Client: Which surface of the target does the binder cover?

Consultant: The target is a DUF4440 domain-containing protein from Verrucomicrobiota, and the antibody Fv covers a helical face and the neighbouring strands and loops. The structures and changes in binding we discuss are computed, not measured.

Client: The target sequence is MFNSPQVVLAAWLDGVNAGEADRLLELYAEGSVLVPTFSEKILNDRVGIEAYFLGLSKRGVSRVTLKEGTLNVLELANGVFALAGLYDWKFQDGELVKARFTFTVNVHKASPITHHHSSVLPRSDS

The starting Fv is VH: EVQLVESGGGLVQPGGSLRLSCAASGFELSLDKMHWVRQAPGKGLEWVASIYHVLGRIYYADSVKGRFTISADTSKNTAYLQMNSLRAEDTAVYYCARIPWQTNLGMDYWGQGTLVTVSS VL: DIQMTQSPSSLSASVGDRVTITCRASQSIGWWLAWYQQKPGKAPKLLIYSGDDLQSGVPSRFSGSRSGTDFTLTISSLQPEDFATYYCQQDYRYPYTFGQGTKVEIK

Predicted starting complex, target first:
Amino acid sequence: MFNSPQVVLAAWLDGVNAGEADRLLELYAEGSVLVPTFSEKILNDRVGIEAYFLGLSKRGVSRVTLKEGTLNVLELANGVFALAGLYDWKFQDGELVKARFTFTVNVHKASPITHHHSSVLPRSDS
Amino acid sequence: EVQLVESGGGLVQPGGSLRLSCAASGFELSLDKMHWVRQAPGKGLEWVASIYHVLGRIYYADSVKGRFTISADTSKNTAYLQMNSLRAEDTAVYYCARIPWQTNLGMDYWGQGTLVTVSS
Amino acid sequence: DIQMTQSPSSLSASVGDRVTITCRASQSIGWWLAWYQQKPGKAPKLLIYSGDDLQSGVPSRFSGSRSGTDFTLTISSLQPEDFATYYCQQDYRYPYTFGQGTKVEIK
Repeated sequence: MFNSPQVVLAAWLDGVNAGEADRLLELYAEGSVLVPTFSEKILNDRVGIEAYFLGLSKRGVSRVTLKEGTLNVLELANGVFALAGLYDWKFQDGELVKARFTFTVNVHKASPITHHHSSVLPRSDS
Repeated sequence: EVQLVESGGGLVQPGGSLRLSCAASGFELSLDKMHWVRQAPGKGLEWVASIYHVLGRIYYADSVKGRFTISADTSKNTAYLQMNSLRAEDTAVYYCARIPWQTNLGMDYWGQGTLVTVSS
Repeated sequence: DIQMTQSPSSLSASVGDRVTITCRASQSIGWWLAWYQQKPGKAPKLLIYSGDDLQSGVPSRFSGSRSGTDFTLTISSLQPEDFATYYCQQDYRYPYTFGQGTKVEIK
């Protein structure tokens, strides 16, 4: 149960920034779909989602931050929301990857994330 | 405009109690990580306690654990620090500060501080 | 607990000088390091977060860098308003800890 979709995103950010794949996995519903920035696979089970986040720790993800002013929230149904925004991924070597996301969440569920899409920003000269 | 205002400081005898308040405006306090940081006269900064209200997480420095309680009242957009069993070494200016929930590092807004003096 | 050791404890410099202050963490903290400026009688002010990210509204003469567990705050050309005490702080793990401070005095 979550009071708002922003609280779901806050929990996700806190979990990824703590490097705790178990805690992140708890946010993803059974049967949820993750389209990840750092893998070619579309992930549709908890084993795959857990392996993805464990792999991010090995890659050296240091922190993720929501870019101020970019969060958009759309209510789709009672307690069901689409979130879209930009976040920055900073790695231990200082590499910065700018990405954009959508989440679909149901705040009435203990595992509220049903869909998460993440991709790098398009190139500015493309 | 984001603003934090502390109140409730004063002079108290050892073993006494005080309750500090941190009234927030310009943001929803419950979404951010709220902290109390103190500074003894002429000394450096010392983190005291934190609350991340919406995630139900609370942390204390070892020096205050068991004596101080941090809390938040979302209806008043205010954080509190209940200080019990006060000691002379608790004498300090007490600041409240926030780290925004978007996971920016660093306490980007601070109050002006409230002085607590523990003396006979 | 993660100890933050600042160096030097104080320094004097002239307007226009390049000033560096260092902070060493007792263990790896990644990029989870902030720098603050504090003037007498005032609350601290955030300068740098995430080791090298400049806070909005802070002059570009301030910069941060990292080499392993060593962090540096640089003021490229010291100004009269930069007379203050500077603190580093880690927020990688509780308890959050600050360095002991560096007082910058202008000659």

Consultant: Binder residues are marked HC or LC, for heavy or light chain; unmarked residues are the target's. Numbering is sequential along each chain. Initially, HC Trp101 lies against Gln6, Leu9, Ala10, Leu13, Leu66 and Leu71, other HC residues surround Asp14, and the LC meets Arg63 and Lys90.

Client: The first design combines HC p.Pro100Arg and LC p.Tyr49Thr, where neither original residue makes steady contact. True or false: this would cost binding.

Consultant: False; it gains predicted binding and becomes the current lead. HC Arg100 forms a salt bridge with Glu68, while LC Thr49 makes no lasting contact. The bridge may help, but neither mutation is tested alone.

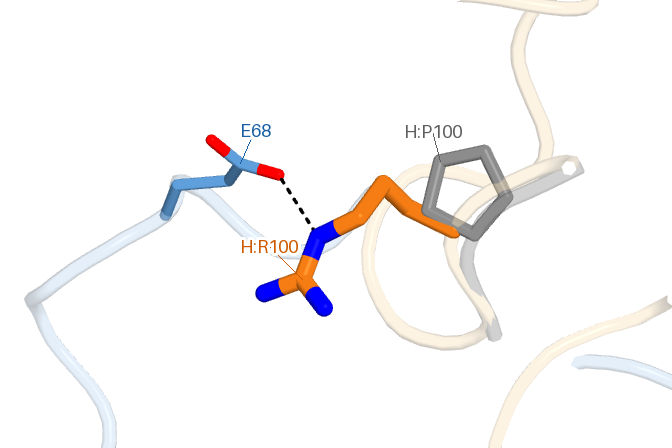
HC p.Pro100Arg near Glu68, with the old side chain gray, the new one orange and target residues blue. Dashes in these pictures mark polar contacts in a single prediction; a bond that most other predictions lack is treated as absent in the text.

Client: HC Lys33 pairs with Asp14, and HC Tyr52 grazes Ala10 and Asp14. Can HC p.Lys33Gly with p.Tyr52Arg be regarded as beneficial?

Consultant: No, it is predicted to be detrimental. HC Arg52 takes over the salt bridge and HC Gly33 falls out of contact. Apparently, relocating the charge does not replace the original pair.

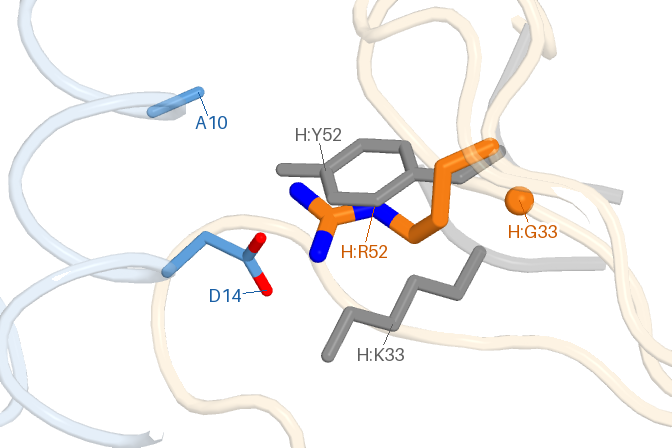
HC p.Lys33Gly and p.Tyr52Arg with Ala10 and Asp14.

Client: HC Leu55 rests on Ala11 and Asp14. Does HC p.Leu55Arg compromise binding relative to the current lead?

Consultant: Yes, severely, in the prediction. The arginine bridges to Asp14 but also approaches Arg23. Repulsion there, and losing a compact hydrophobic side chain, probably outweigh the bridge.

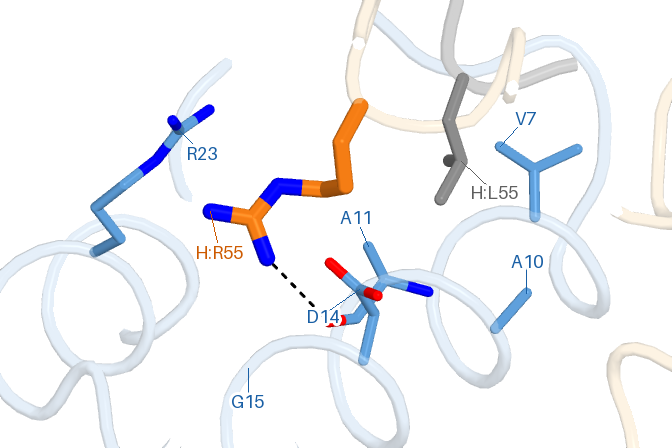
HC p.Leu55Arg with Ala11, Asp14 and Arg23.

Client: HC Thr103 lies against Glu68, and HC Gly106 skims Arg63. Verdict on HC p.Thr103Arg with p.Gly106Pro?

Consultant: Strongly detrimental, as modelled. HC Arg103 only brushes Thr65, Leu66 and Glu68, forming no salt bridge, and HC Pro106 still skims Arg63. Bulk or backbone restriction may disturb the loop.

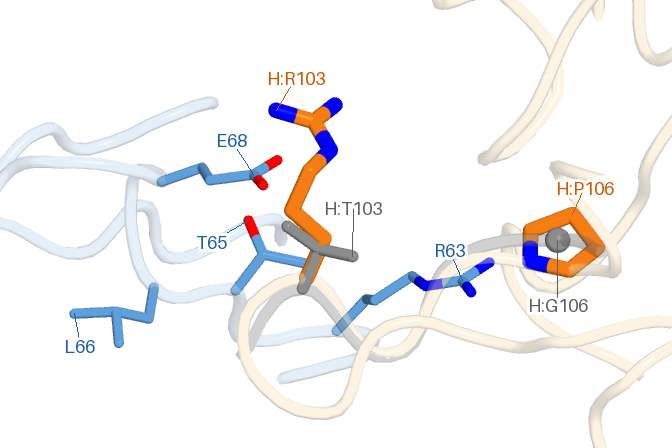
HC p.Thr103Arg and p.Gly106Pro with Arg63, Thr65, Leu66 and Glu68.

Client: HC Val54 touches Val7; LC Ser50 hydrogen-bonds to Arg63 and, through its backbone, Lys90. True or false: HC p.Val54Ile with LC p.Ser50Asp would cost binding.

Consultant: True, predicted binding falls. HC Ile54 still touches Val7, and LC Asp50 bridges to both Arg63 and Lys90. These favorable-looking contacts do not explain the loss.

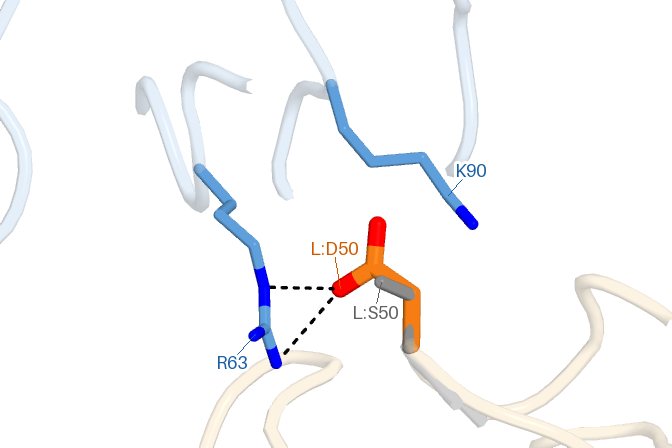
LC p.Ser50Asp with Arg63 and Lys90.

Client: HC Asn104 has a backbone hydrogen bond to Arg63. LC Trp32 lies on Asn17 and Arg63 and bonds to Ser62's backbone. Would HC p.Asn104Lys with LC p.Trp32His be beneficial?

Consultant: No, it is expected to be detrimental. Both bonds survive, and LC His32 adds one to Arg63, but no longer reaches Asn17. The smaller ring, or added positive charge near Arg63, could be responsible.

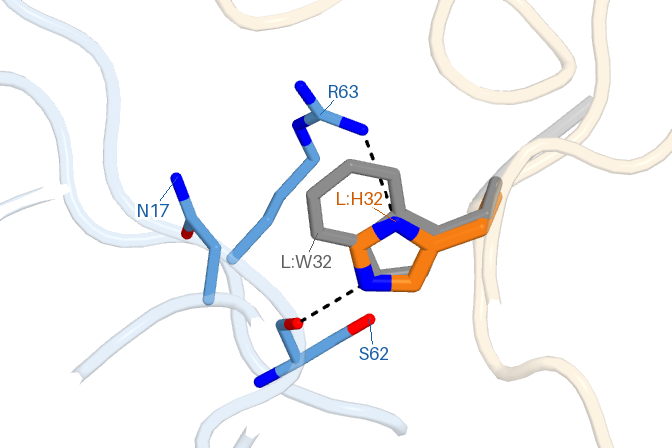
LC p.Trp32His with Asn17, Ser62 and Arg63.

Client: Back to HC Leu55, on Ala11 and Asp14. Does HC p.Leu55Asn compromise binding?

Consultant: Yes, predicted binding weakens. Asparagine hydrogen-bonds to Asp14 but gives up the packing, and HC Arg57 loses its bridge to Asp14. As with arginine, polar contact seems a poor substitute for leucine's fit.

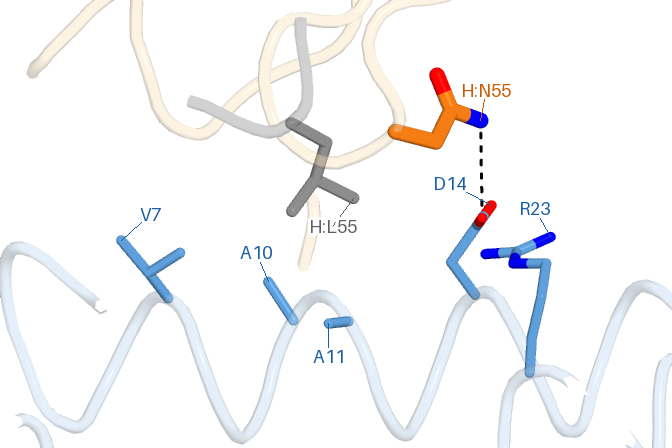
HC p.Leu55Asn with Ala11 and Asp14.

Client: HC Gly106 skims Arg63, and LC Asp52 pairs with Lys90. Verdict on HC p.Gly106Leu with LC p.Asp52Phe?

Consultant: Detrimental, by prediction. HC Leu106 finds no steady partner, and LC Phe52 hardly reaches Lys90. The lost salt bridge is a plausible cause, though replacing the glycine may also matter.

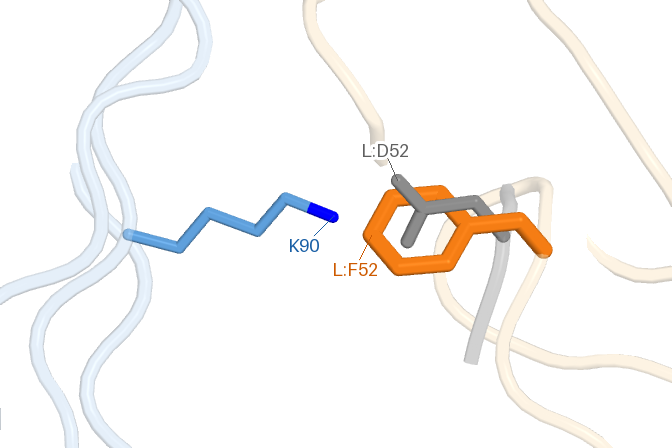
LC p.Asp52Phe with Lys90.

Client: HC Asn104 bonds to Arg63 through its backbone, while LC Asp53 now has no steady contact. True or false: HC p.Asn104Gly with LC p.Asp53Glu would cost binding.

Consultant: False; predicted binding improves, making this the current lead. HC Gly104 loses contact, but LC Glu53 bridges to Arg63 and Lys90. Glutamate's extra reach may suit this basic patch, although the glycine could contribute too.

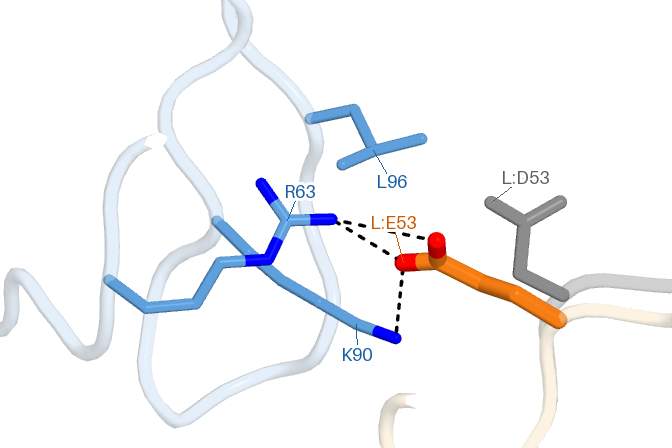
LC p.Asp53Glu with Arg63 and Lys90.

Client: LC Ser50 now hydrogen-bonds to Lys90. Can LC p.Ser50Arg be regarded as beneficial?

Consultant: No, the prediction is unfavorable. The arginine bridges to Asp88 and presses against Arg63 and Lys90, while LC Glu53 loses its bridge to Arg63. A large side chain probably crowds this patch.

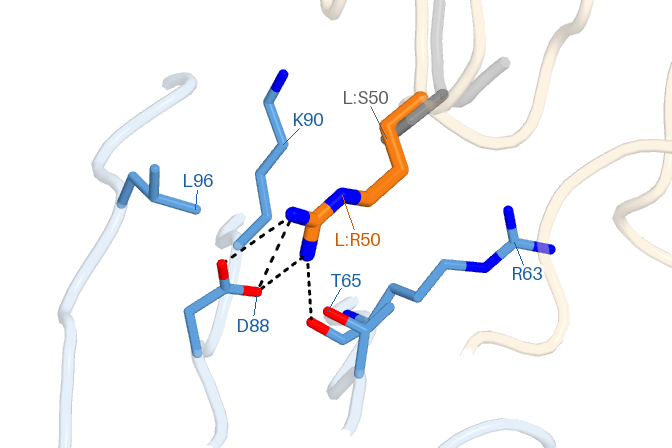
LC p.Ser50Arg with Arg63, Asp88 and Lys90.

Client: LC Ser50 and LC Asp52 both hold Lys90, by hydrogen bonds and a salt bridge respectively. Does LC p.Ser50Ile with p.Asp52Glu compromise binding?

Consultant: Yes, as computed. LC Glu52 keeps the bridge, but LC Ile50 trades hydrogen bonds for packing on Arg63 and Lys90, and LC Glu53 loses both its bridges. The pair seems to disrupt the polar network.

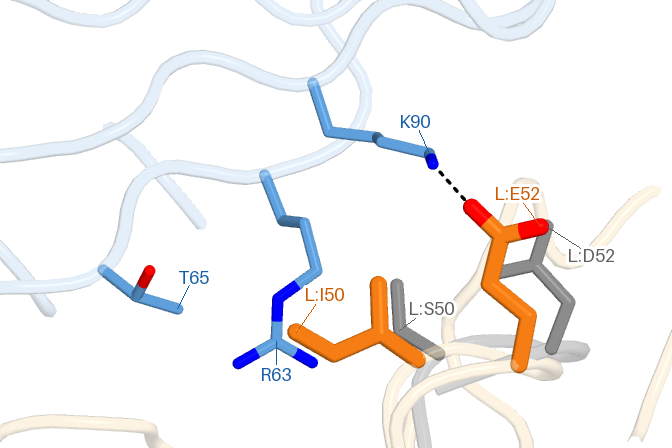
LC p.Ser50Ile and p.Asp52Glu with Arg63 and Lys90.

Client: HC Trp101 covers Gln6, Leu9, Ala10, Leu13 and Leu66; LC Trp32 meets Asn17, Ser62 and Arg63. Verdict on HC p.Trp101Arg with LC p.Trp32Asn?

Consultant: Strongly detrimental in the prediction. HC Arg101 makes no stable contact, and LC Asn32 only hydrogen-bonds to Ser62. Vacating the largely hydrophobic patch probably hurts, but both aromatic rings go together.

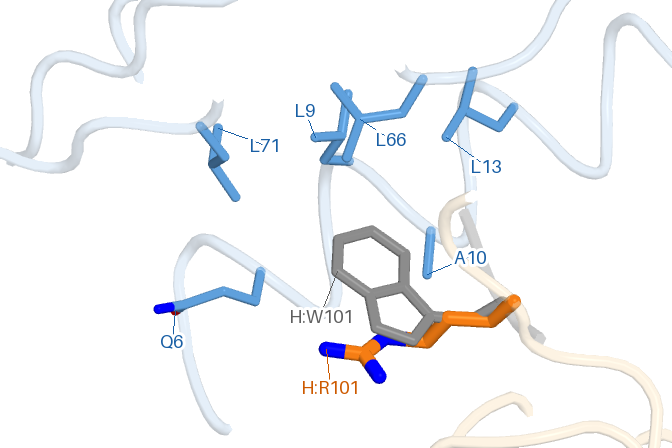
HC p.Trp101Arg with Gln6, Leu9, Ala10, Leu13, Leu66 and Leu71.

Client: HC Arg100 pairs with Glu68, and HC Leu105 rests on Thr65. True or false: HC p.Arg100Lys with p.Leu105Asn would cost binding.

Consultant: False; predicted binding is about the same, so the current lead stays. HC Lys100 preserves the bridge and HC Asn105 lies against Arg63 instead, suggesting the leucine's packing is dispensable.

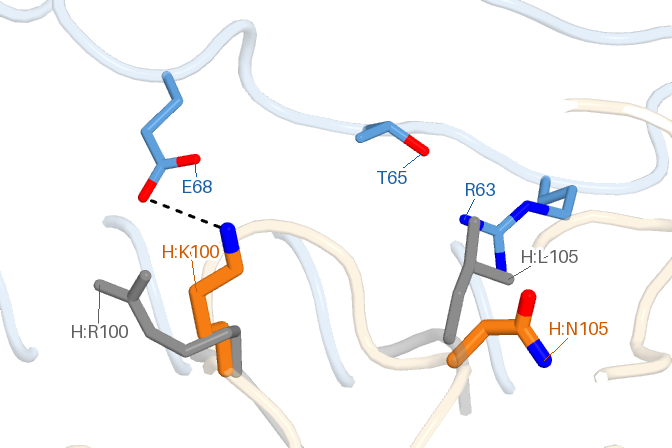
HC p.Arg100Lys and p.Leu105Asn with Arg63, Thr65 and Glu68.

Client: Would HC p.Leu105Gly, removing that side chain from Thr65, be beneficial?

Consultant: Yes, it is predicted to be, and becomes the current lead. The backbones of HC Gly105 and HC Thr103 now hydrogen-bond to Arg63, although HC Lys33 loses its bridge to Asp14. Glycine probably lets the loop settle around Arg63.

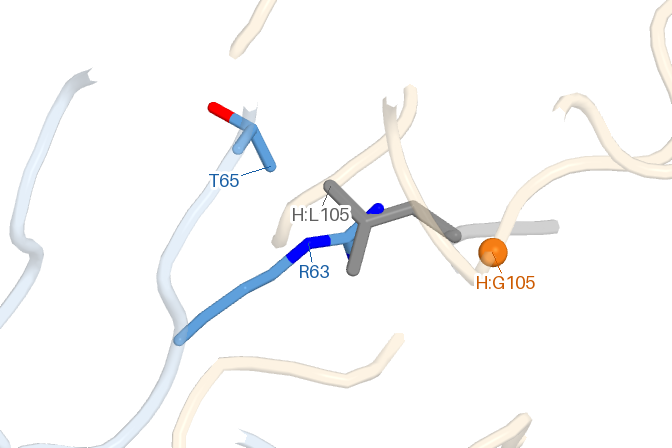
HC p.Leu105Gly with Arg63 and Thr65.

Client: HC Arg57 pairs with Asp14 near Arg23, and HC Arg100 with Glu68. Does HC p.Arg57Lys with p.Arg100Tyr compromise binding?

Consultant: No, it roughly matches the current lead in predicted binding and is not carried forward. HC Lys57, still near Arg23, bridges to Asp14 and Glu20, while HC Tyr100 loses contact. Either the changes offset each other or the Glu68 bridge matters little.

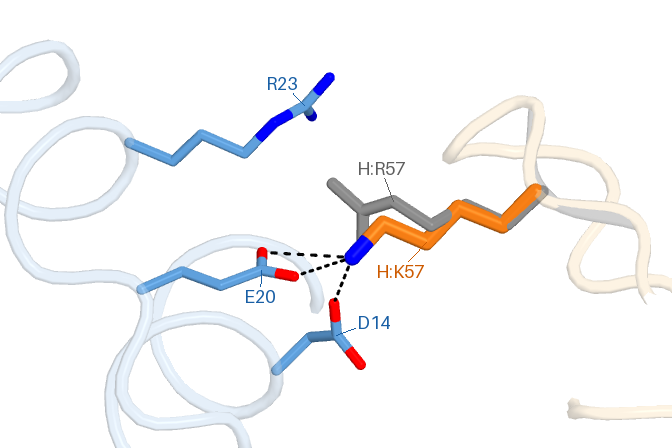
HC p.Arg57Lys with Asp14, Glu20 and Arg23.

Client: LC Gly30 grazes Ser62 and Gln92, and LC Arg93 grazes Ala18. Verdict on LC p.Gly30Tyr with p.Arg93Trp?

Consultant: Detrimental, as modelled. LC Tyr30 leans on Gln92, LC Trp93 finds no partner, and LC Arg66 loses a hydrogen bond to Gln92. The added bulk may unsettle this edge.

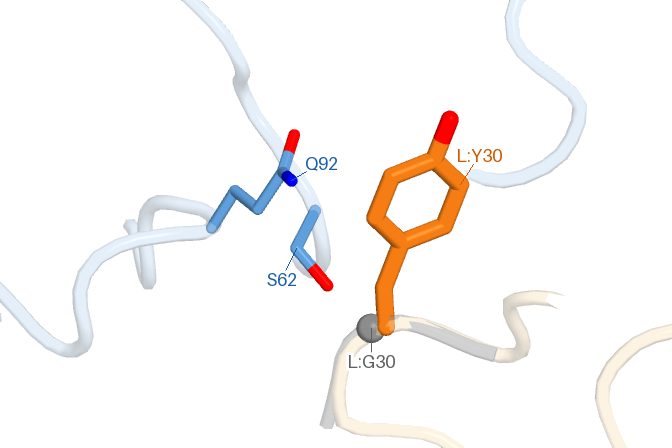
LC p.Gly30Tyr with Ser62 and Gln92.

Client: LC Gly30 sits by Ser62 and Gln92, and LC Ser50 hydrogen-bonds to Arg63 and Lys90. True or false: LC p.Gly30His with p.Ser50Gln would cost binding.

Consultant: True, predicted binding drops. LC His30 touches Ser62 and bonds to Gln92, but LC Arg66 again loses a bond to Gln92. LC Gln50 keeps the backbone bond to Lys90 but not the bond to Arg63. Both positions may favor small residues.

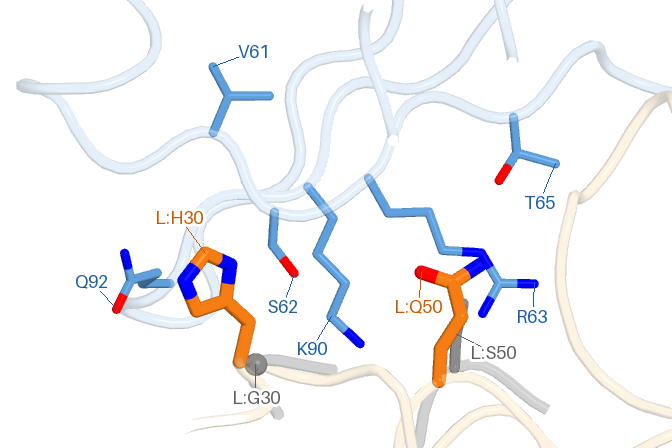
LC p.Gly30His and p.Ser50Gln with Ser62, Arg63, Lys90 and Gln92.

Client: Which design is best overall?

Consultant: The one carrying HC p.Pro100Arg, p.Asn104Gly and p.Leu105Gly with LC p.Tyr49Thr and p.Asp53Glu. Its predicted binding is far better than at the start, with a confidently modelled interface in which LC Thr49 also hydrogen-bonds to Arg63.

Its sequence is VH: EVQLVESGGGLVQPGGSLRLSCAASGFELSLDKMHWVRQAPGKGLEWVASIYHVLGRIYYADSVKGRFTISADTSKNTAYLQMNSLRAEDTAVYYCARIRWQTGGGMDYWGQGTLVTVSS VL: DIQMTQSPSSLSASVGDRVTITCRASQSIGWWLAWYQQKPGKAPKLLITSGDELQSGVPSRFSGSRSGTDFTLTISSLQPEDFATYYCQQDYRYPYTFGQGTKVEIK

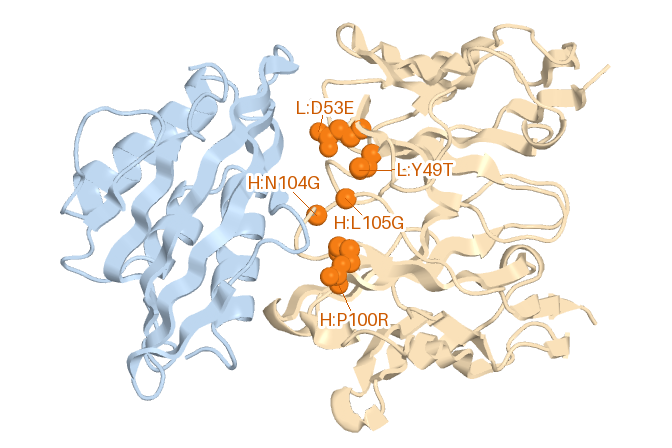
The whole final complex, target pale blue and binder pale orange, with side chains that differ from the start as orange spheres.

Client: So what does this target want from a binder?

Consultant: On the helical face, the predictions favor hydrophobic packing: a large aromatic at HC 101 against Leu9, Ala10, Leu13 and Leu66, and leucine at HC 55 over Ala11. Asp14 takes a basic partner at HC 57; the one for Glu68, at HC 100, may be optional.

Around Arg63 and Lys90, they favor acids at LC 52 and 53, serine at LC 50, and glycine at HC 105, which allows backbone hydrogen bonds. Tryptophans at LC 31 and 32 cover the surface from Asn17 and Ser62 to Gln92.

They disfavor arginine or asparagine at HC 55 and larger residues at LC 50. On evidence from paired mutations only, they also disfavor replacing HC Trp101, LC Trp32, HC Gly106 or LC Gly30. An added salt bridge is no guarantee of better predicted binding, particularly when it displaces existing packing or hydrogen bonds.